The surface that this nanobody covered lay on the tRNA-binding domain of the phenylalanine–tRNA ligase beta subunit from Parasynechococcus marenigrum. It ran from strands bearing leucine and methionine side chains, past a helical serine and glutamate, to loops carrying both basic and acidic residues.

Target sequence: SARAKGVVVGFVKDREKHPNADKLSVCQVDIGSEESIQIVCGAKNVRAGLHVPVAMVGAELPAVNLTIKSGELRGVSSNGMICSLSELGLATESDGIAELDALTDELPALGAPVA

Starting nanobody sequence: EVQLVESGGGLVQPGRSLTLSCAASGFTVQDYEMGWYRQAPGKQRELVALIFDTYIIMNDSVKGRFTISRDNAKNSIYLQMNSLRPEDTALYYCAKNNPDRQLFSPYGADYWGQGTQVTVSS

The predicted pose of the binder on its target:
């Protein structure tokens, strides 16, 4: 089976409540580029300071047969997805986004491929 | 009180079309992430499509052939299925996602309908 493409190590620089949706967070995520990526995330565990797997726009997630695109959620743009282990095919179940800090002592550089 | 009632399934020949409908009660579909999932015999349930606000996610295997839509006045979602293939044969479920789970996740559903069978065979 195919492996995930376009999923990189990111760092959640900032997390704010979504202005128009009680359960959503608007996150600024550093993937090693000059500008952060804005991602709207619904996970309860998302917070600033986390290293997370980031599926960039165009990323392919064969475990769930999805290709990530940009979008707008209640008026706020989202340009990627912060992934769970299940979405990456690394677990059969997961609760929330993957916290890479808890999973490895040796984090790759920001922007480096995950899996 | 949450109810999801799927309809529109049936037996069709390859290359034909079907429209699935899901009538919701007990909540307003506009306010939640809604989805279509399918399960073929002996396989795991998989996400077909999600819709929330104006954002739509489609499974890559159906992209370009299937379309999800929402009618807020009828409190319903739909799945237009074109160019059907035998591989699309499955029980199709309408689902409401749990707002406390990760959005845009294939694993977020907390309420399911009974399902409507789609069989594509010559």
């Amino acid at each position: 089976s195919a492996r995930a493409k376009g999923v990189v190590v990111g760092f959640v620089k900032d997390r704010e409540k979504h202005p128009n949706a009680d359960k959503l967070s608007v996150c600024q995520v550093d993937i090693g580029s000059e500008e952060s990526i804005q991602i709207v995330c619904g996970a309860k565990n998302v917070r600033a300071g986390l290293h997370v797997p980031v599926a960039m726009v165009g990323a392919e997630l064969p475990a769930v047969n999805l290709t990530i695109k940009s979008g707008e959620l209640r008026g706020v743009s989202s340009n990627g997805m912060i992934c769970s282990l299940s979405e990456l095919g690394l677990a059969t179940e997961s609760d929330g986004i993957a916290e890479l800090d808890a999973l490895t002592d040796e984090l790759p550089a920001l922007g480096a491929p995950v899996a | 009180e949450v109810q999801l009632v799927e309809s529109g399934g049936g037996l069709v020949q390859p290359g034909r079309s079907l429209t699935l409908s899901c009538a919701a009660s007990g909540f307003t579909v506009q306010d939640y992430e809604m989805g279509w999932y399918r399960q073929a015999p002996g396989k795991q349930r998989e996400l077909v499509a999600l819709i929330f606000d104006t954002y739509i996610i489609m499974n890559d295997s159906v992209k370009g052939r299937f379309t999800i839509s929402r009618d807020n006045a009828k409190n319903s979602i739909y799945l237009q299925m074109n160019s059907l293939r035998p591989e699309d044969t499955a029980l199709y479920y309408c689902a409401k996602n749990n707002p406390d789970r990760q959005l845009f996740s294939p694993y977020g559903a907390d309420y399911w309908g009974q399902g409507t069978q789609v069989t594509v065979s010559s």

Every structure and binding effect described here was predicted by computation, not measured at the bench. Residues are numbered sequentially along each chain, without an antibody numbering scheme.

At the outset, the binder's CDR2 and nearby framework lay along the target from Asn65 to Arg74, while CDR3 reached target residues including Lys23, Leu24, Val64 and Glu87. Each trial was compared with the working design, the best variant up to that point.

The first trial, T54S in CDR2, left the modelled interface essentially unchanged. Binder Thr54 only grazed target Glu72, and serine did the same, suggesting that the threonine's methyl group contributed little. The starting sequence remained the working design.

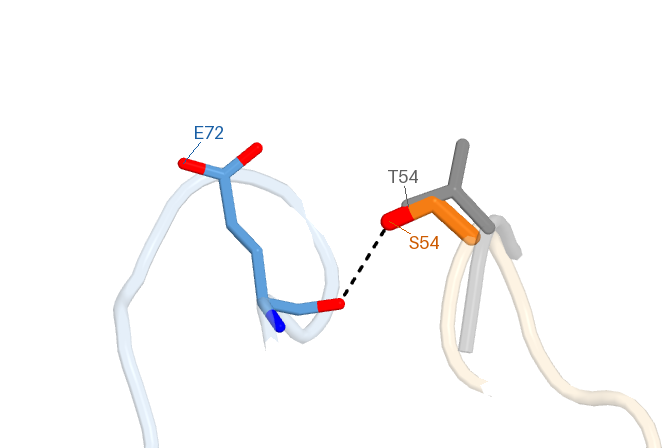
T54S is shown beside target Glu72, with the old side chain in gray, the new one in orange and the target in blue. Only one of the repeated predictions is pictured each time, with dashes for its possible hydrogen bonds; only those that persist from model to model count as bonds in the text.

With S105F in CDR3, the modelled interface deteriorated. Binder Ser105 had formed a hydrogen bond with target Glu87, whereas phenylalanine merely rested against that residue. A bulky, nonpolar ring was probably a poor substitute for a small hydroxyl beside a carboxylate, and serine stayed.

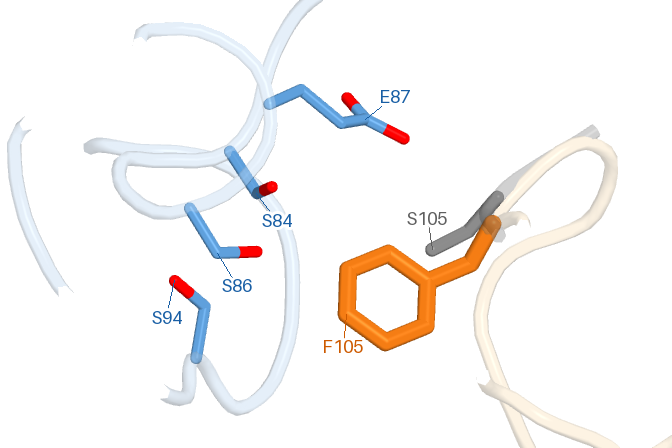
S105F is shown with target Ser84, Ser86, Glu87 and Ser94.

E33F, in CDR1, improved the modelled interface. Binder Glu33 had no consistent partner, but phenylalanine settled against target Leu73, a nonpolar side chain likely to prefer a ring to a charge. Elsewhere, binder Asp31 gained a salt bridge to target Arg74, Phe52 met target Leu24, and Asn59 formed a hydrogen bond with target Asn65. In exchange, binder Tyr55 lost its hydrogen bond to the target's Lys69 backbone, and Leu103 and Phe104 left target Leu24 and Leu73, respectively. The change entered the working design.

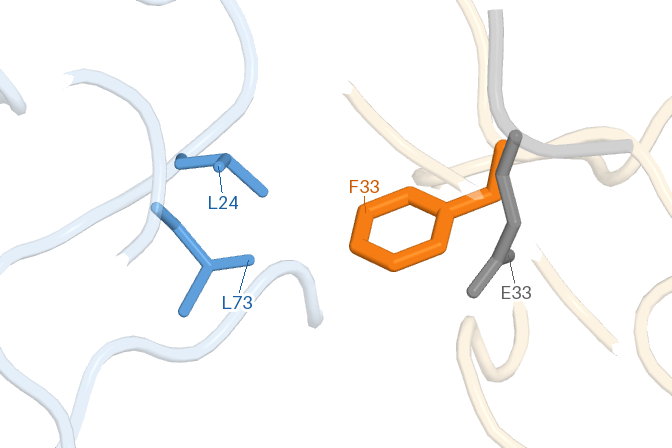
E33F is shown with target Leu24 and Leu73.

The CDR3 change R101Y made the modelled interface deteriorate and was set aside. Binder Arg101 had only brushed target Gly96, while tyrosine lay against target Asp95. The added contact may not have made up for removing a positive charge near an acidic loop.

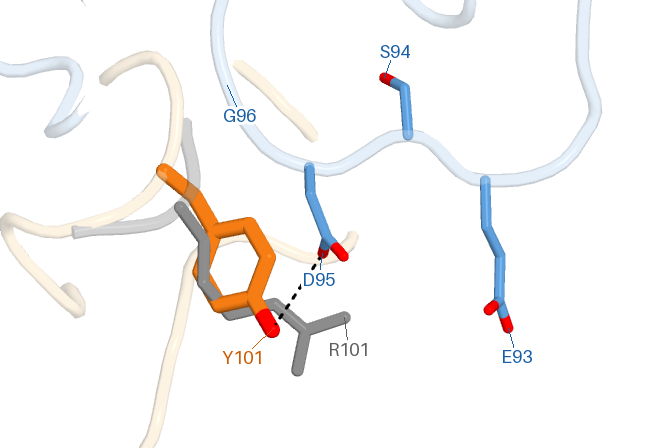
R101Y is shown with target Glu93, Ser94, Asp95 and Gly96.

When T54Q was tried, the modelled interface deteriorated. Glutamine lost even the light touch that binder Thr54 had made on target Glu72 and found no lasting replacement. The position seemed to suit a shorter side chain, and threonine was kept.

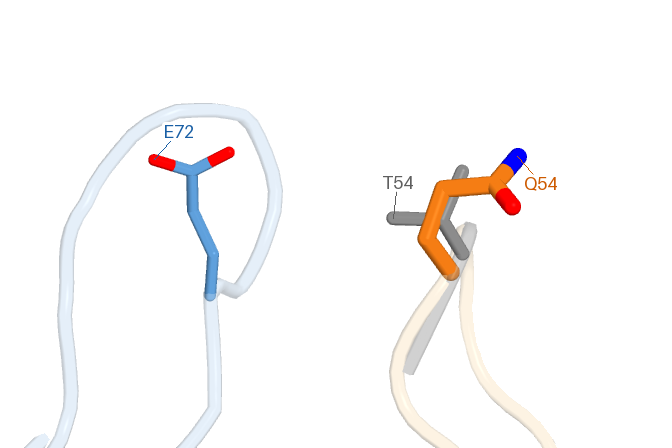
T54Q is shown with target Glu72.

N59S, in CDR2, made no appreciable difference to the modelled interface. Binder Asn59 had both leaned on target Asn65 and hydrogen-bonded to it, whereas serine only skimmed target Asn65 and Leu66. A new hydrogen bond from binder Glu46 to target Asn65 may have compensated. The working design retained asparagine.

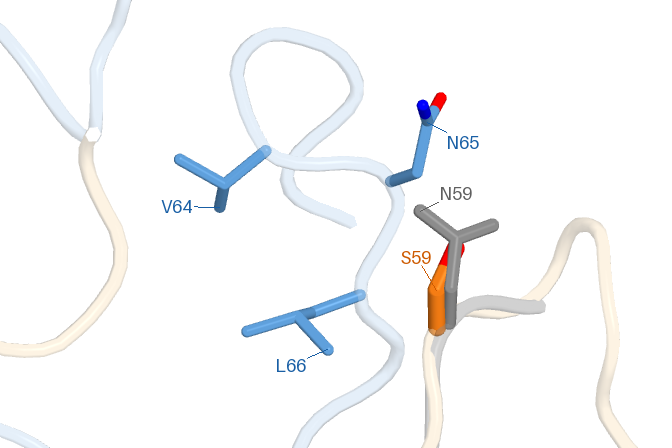
N59S is shown with target Val64, Asn65 and Leu66.

With N59A, the modelled interface deteriorated sharply, and the change was dropped. The binder could no longer be placed reliably on the target, so no new contacts could be read. Alanine lacks the amide that had bonded to target Asn65. Since serine was tolerated, a polar group at this position may have mattered more than that particular bond.

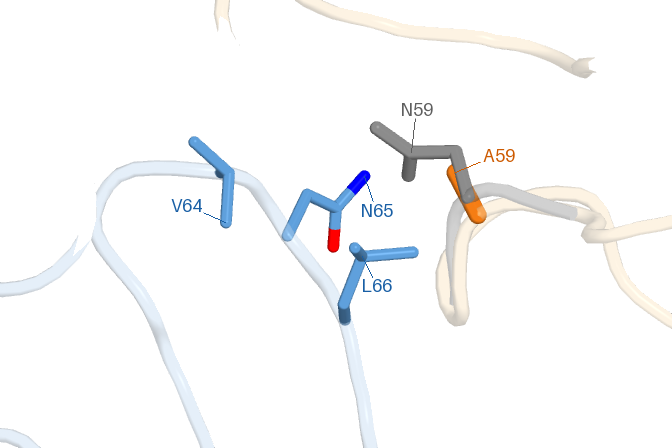
N59A is shown with target Val64, Asn65 and Leu66.

Q102G, in CDR3, improved the modelled interface greatly. In the working design, binder Gln102 had rested on target Ser84 and hydrogen-bonded to the backbone of target Ser94. Glycine made only glancing contact with target Ser84, Ser86 and Glu87, but its neighbours gained partners. Binder Asp100 bonded to the target's Lys44 backbone and paired its own backbone with that of target Gly96, while binder Phe104 reached target Val64. Removing the side chain plausibly gave the loop the room or flexibility to seat itself better. Gly102 was carried forward alongside Phe33.

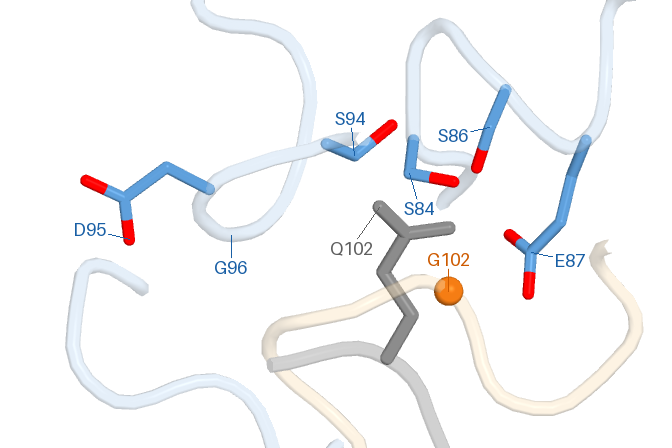
Q102G is shown with target Ser84, Ser86, Glu87, Ser94, Asp95 and Gly96.

T54S was tried again in this new setting, and the modelled interface held about level. Either side chain made only marginal contact with target Glu72, so the methyl group again appeared dispensable. Threonine remained.

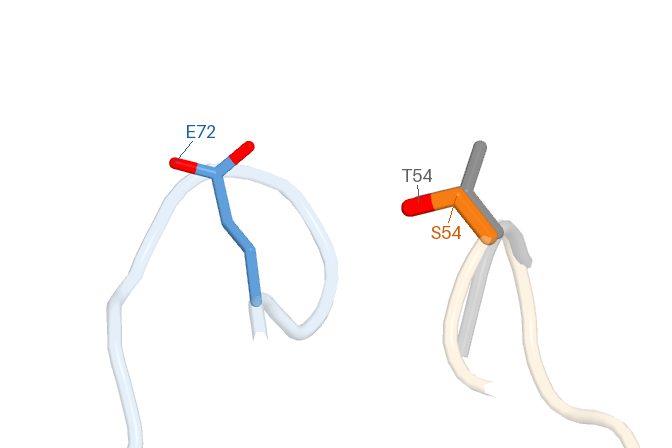
T54S is shown with target Glu72.

After Y107D in CDR3, the modelled interface improved. Binder Tyr107 had been lying against target Thr92, and the aspartate instead sat close to target Glu93. Two neighbouring negative charges would ordinarily repel, so the contacts did not explain the gain. Asp107 joined Phe33 and Gly102 in the working design.

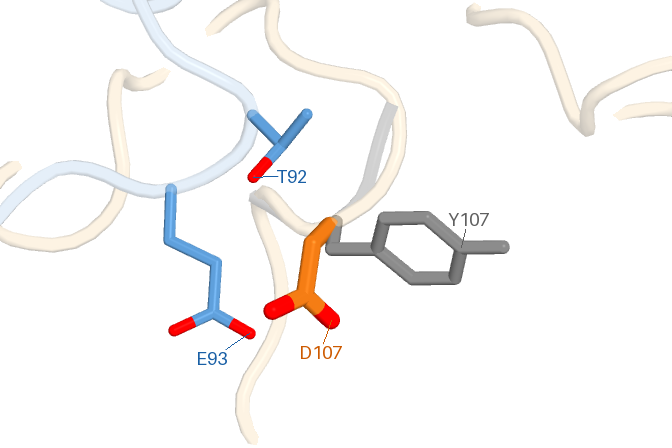
Y107D is shown with target Thr92 and Glu93.

Repeated on that design, T54S left the modelled interface much as it was. Binder Thr54 now formed a hydrogen bond to the backbone of target Glu72, and serine preserved it, as might be expected of two residues that share a hydroxyl. The change was not adopted.

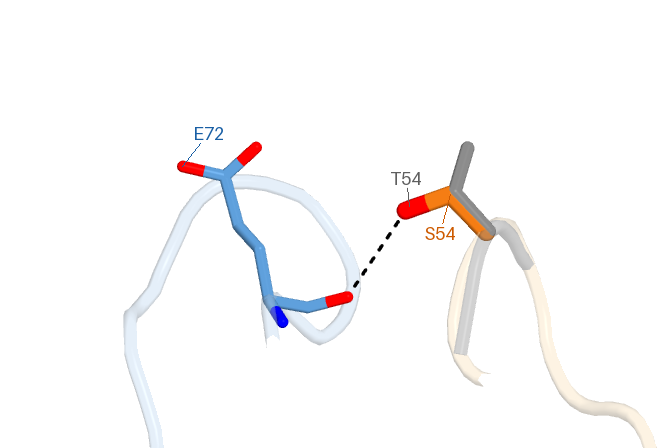
T54S is shown with target Glu72.

D53Q, in CDR2, caused the modelled interface to deteriorate severely. Binder Asp53 had nestled against target Arg74 and hydrogen-bonded to its backbone. With glutamine, no dependable arrangement of the complex emerged, which left the cause uncertain. The extra length may have spoiled the bond, and the loss of negative charge beside an arginine may have added to the cost. Aspartate was retained.

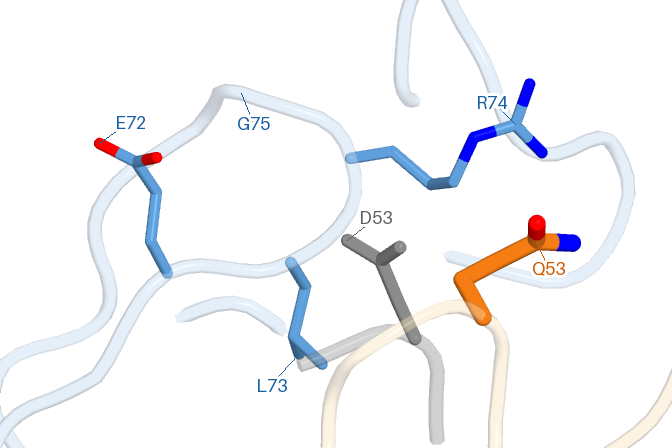
D53Q is shown with target Glu72, Leu73, Arg74 and Gly75.

With R101E, the modelled interface deteriorated markedly. Binder Arg101 had made only faint contact with target Ser86 and Ser94, but glutamate brought a negative charge close to target Asp95. A new salt bridge between binder Asp100 and target Lys44 did not rescue the variant. Together with the tyrosine result, this suggested that arginine served mainly through its charge, with reversal costing more than removal. Arg101 stayed.

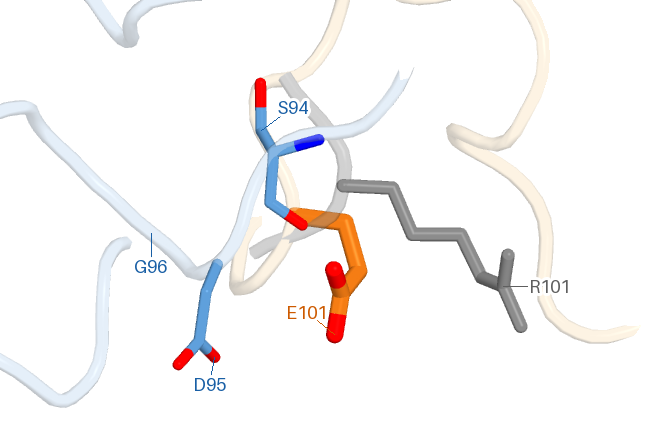
R101E is shown with target Ser94, Asp95 and Gly96.

In the S105K trial, the modelled interface deteriorated. Binder Ser105 by then only lightly touched target Val64, Ser86 and Glu87, while lysine lay along Glu87 and hydrogen-bonded to the target's Ser94 backbone. Binder Pro99 gained contact with target Leu24, but Ile57 parted from target Lys69. As with phenylalanine, a large side chain here may have disturbed the fit despite making contacts of its own. Serine was kept.

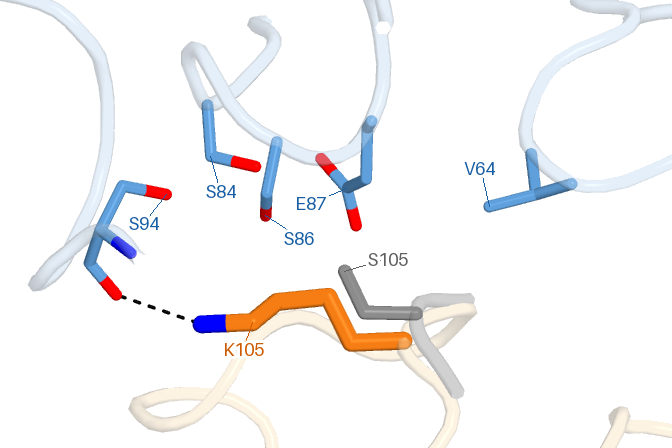
S105K is shown with target Val64, Ser84, Ser86, Glu87 and Ser94.

D100N, in CDR3, led the modelled interface to deteriorate. Asparagine preserved the links that binder Asp100 had made to target Lys44 and Gly96, and added contact with target Ala43 and a hydrogen bond to target Asp95. Binder Ile57, however, lost touch with target Lys69. The local contacts gave no clear explanation, although removing a negative charge beside Lys44 may have been costly. The working design kept aspartate.

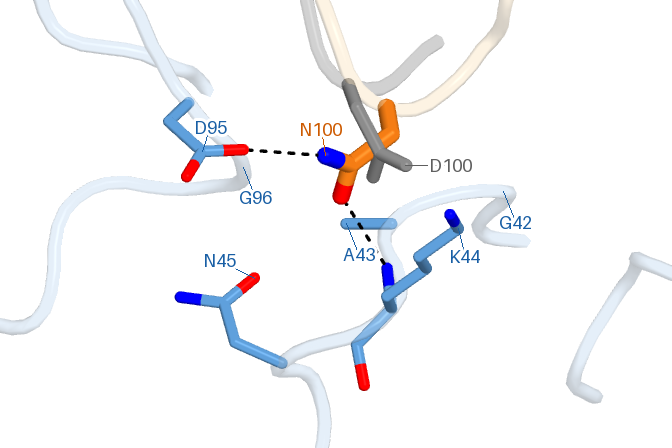
D100N is shown with target Ala43, Lys44, Asp95 and Gly96.

When G102L was introduced, the modelled interface deteriorated steeply. Where binder Gly102 had scarcely met the surface, leucine pressed against target Ser84, Ser94 and Gly96. Binder Pro99 reached target Lys23, and Asp100 gained a salt bridge to that lysine and a backbone-to-backbone hydrogen bond with target Lys44. Across the interface, though, binder Phe52 and Ile57 left target Leu24 and Lys69, respectively, and Asn59 lost its bond to target Asn65. Bulk at position 102 apparently shifted the binder at the expense of CDR2, and glycine remained.

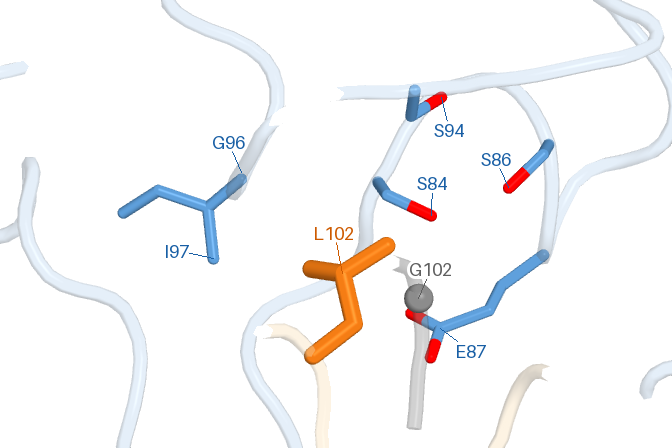
G102L is shown with target Ser84, Ser86, Glu87, Ser94, Gly96 and Ile97.

The best design of the series was therefore E33F+Q102G+Y107D. Its modelled interface was greatly improved over the start and was predicted with confidence.

Final nanobody sequence: EVQLVESGGGLVQPGRSLTLSCAASGFTVQDYFMGWYRQAPGKQRELVALIFDTYIIMNDSVKGRFTISRDNAKNSIYLQMNSLRPEDTALYYCAKNNPDRGLFSPDGADYWGQGTQVTVSS

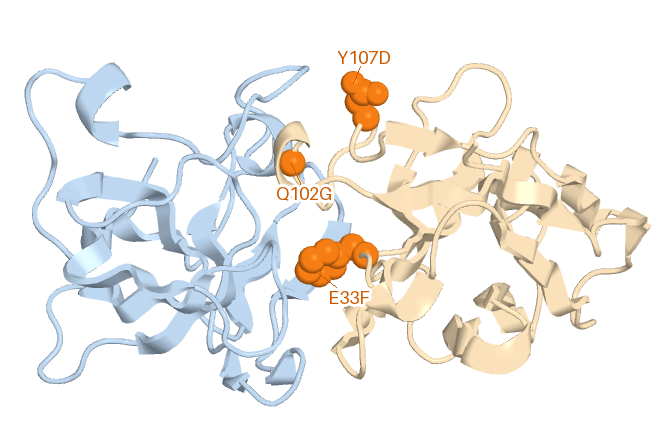
The whole final complex is shown with the target in pale blue, the binder in pale orange and the side chains changed by E33F+Q102G+Y107D as orange spheres.

The predictions favored a binder that covered the target's nonpolar residues with aromatic rings: Phe33 and Phe52 on target Leu24 and Leu73, Tyr55 on target Gly71 and Leu73, and Phe104 on target Val64, Leu66 and Met81. Polar contacts surrounded this core. Binder Asp31 and Asp53 engaged target Arg74, Asp100 met target Lys44 and Gly96, Asn59 and Asp60 held the strand around target Asn65, and the backbone of Leu103 and Phe104 bonded to target Glu87.

Among the binder residues compared, the predictions preferred phenylalanine at 33, aspartate at 53 and 100, arginine at 101, glycine at 102 and serine at 105. Aspartate was also preferred at 107, for reasons that remained unclear. Threonine or serine served at 54, and asparagine or serine at 59. The changes to avoid, by the same predictions, were amides in place of Asp53 or Asp100, a longer side chain at 54, loss of polarity at 59, loss or reversal of the positive charge at 101, and bulk at 102 or 105, even where it brought new contacts.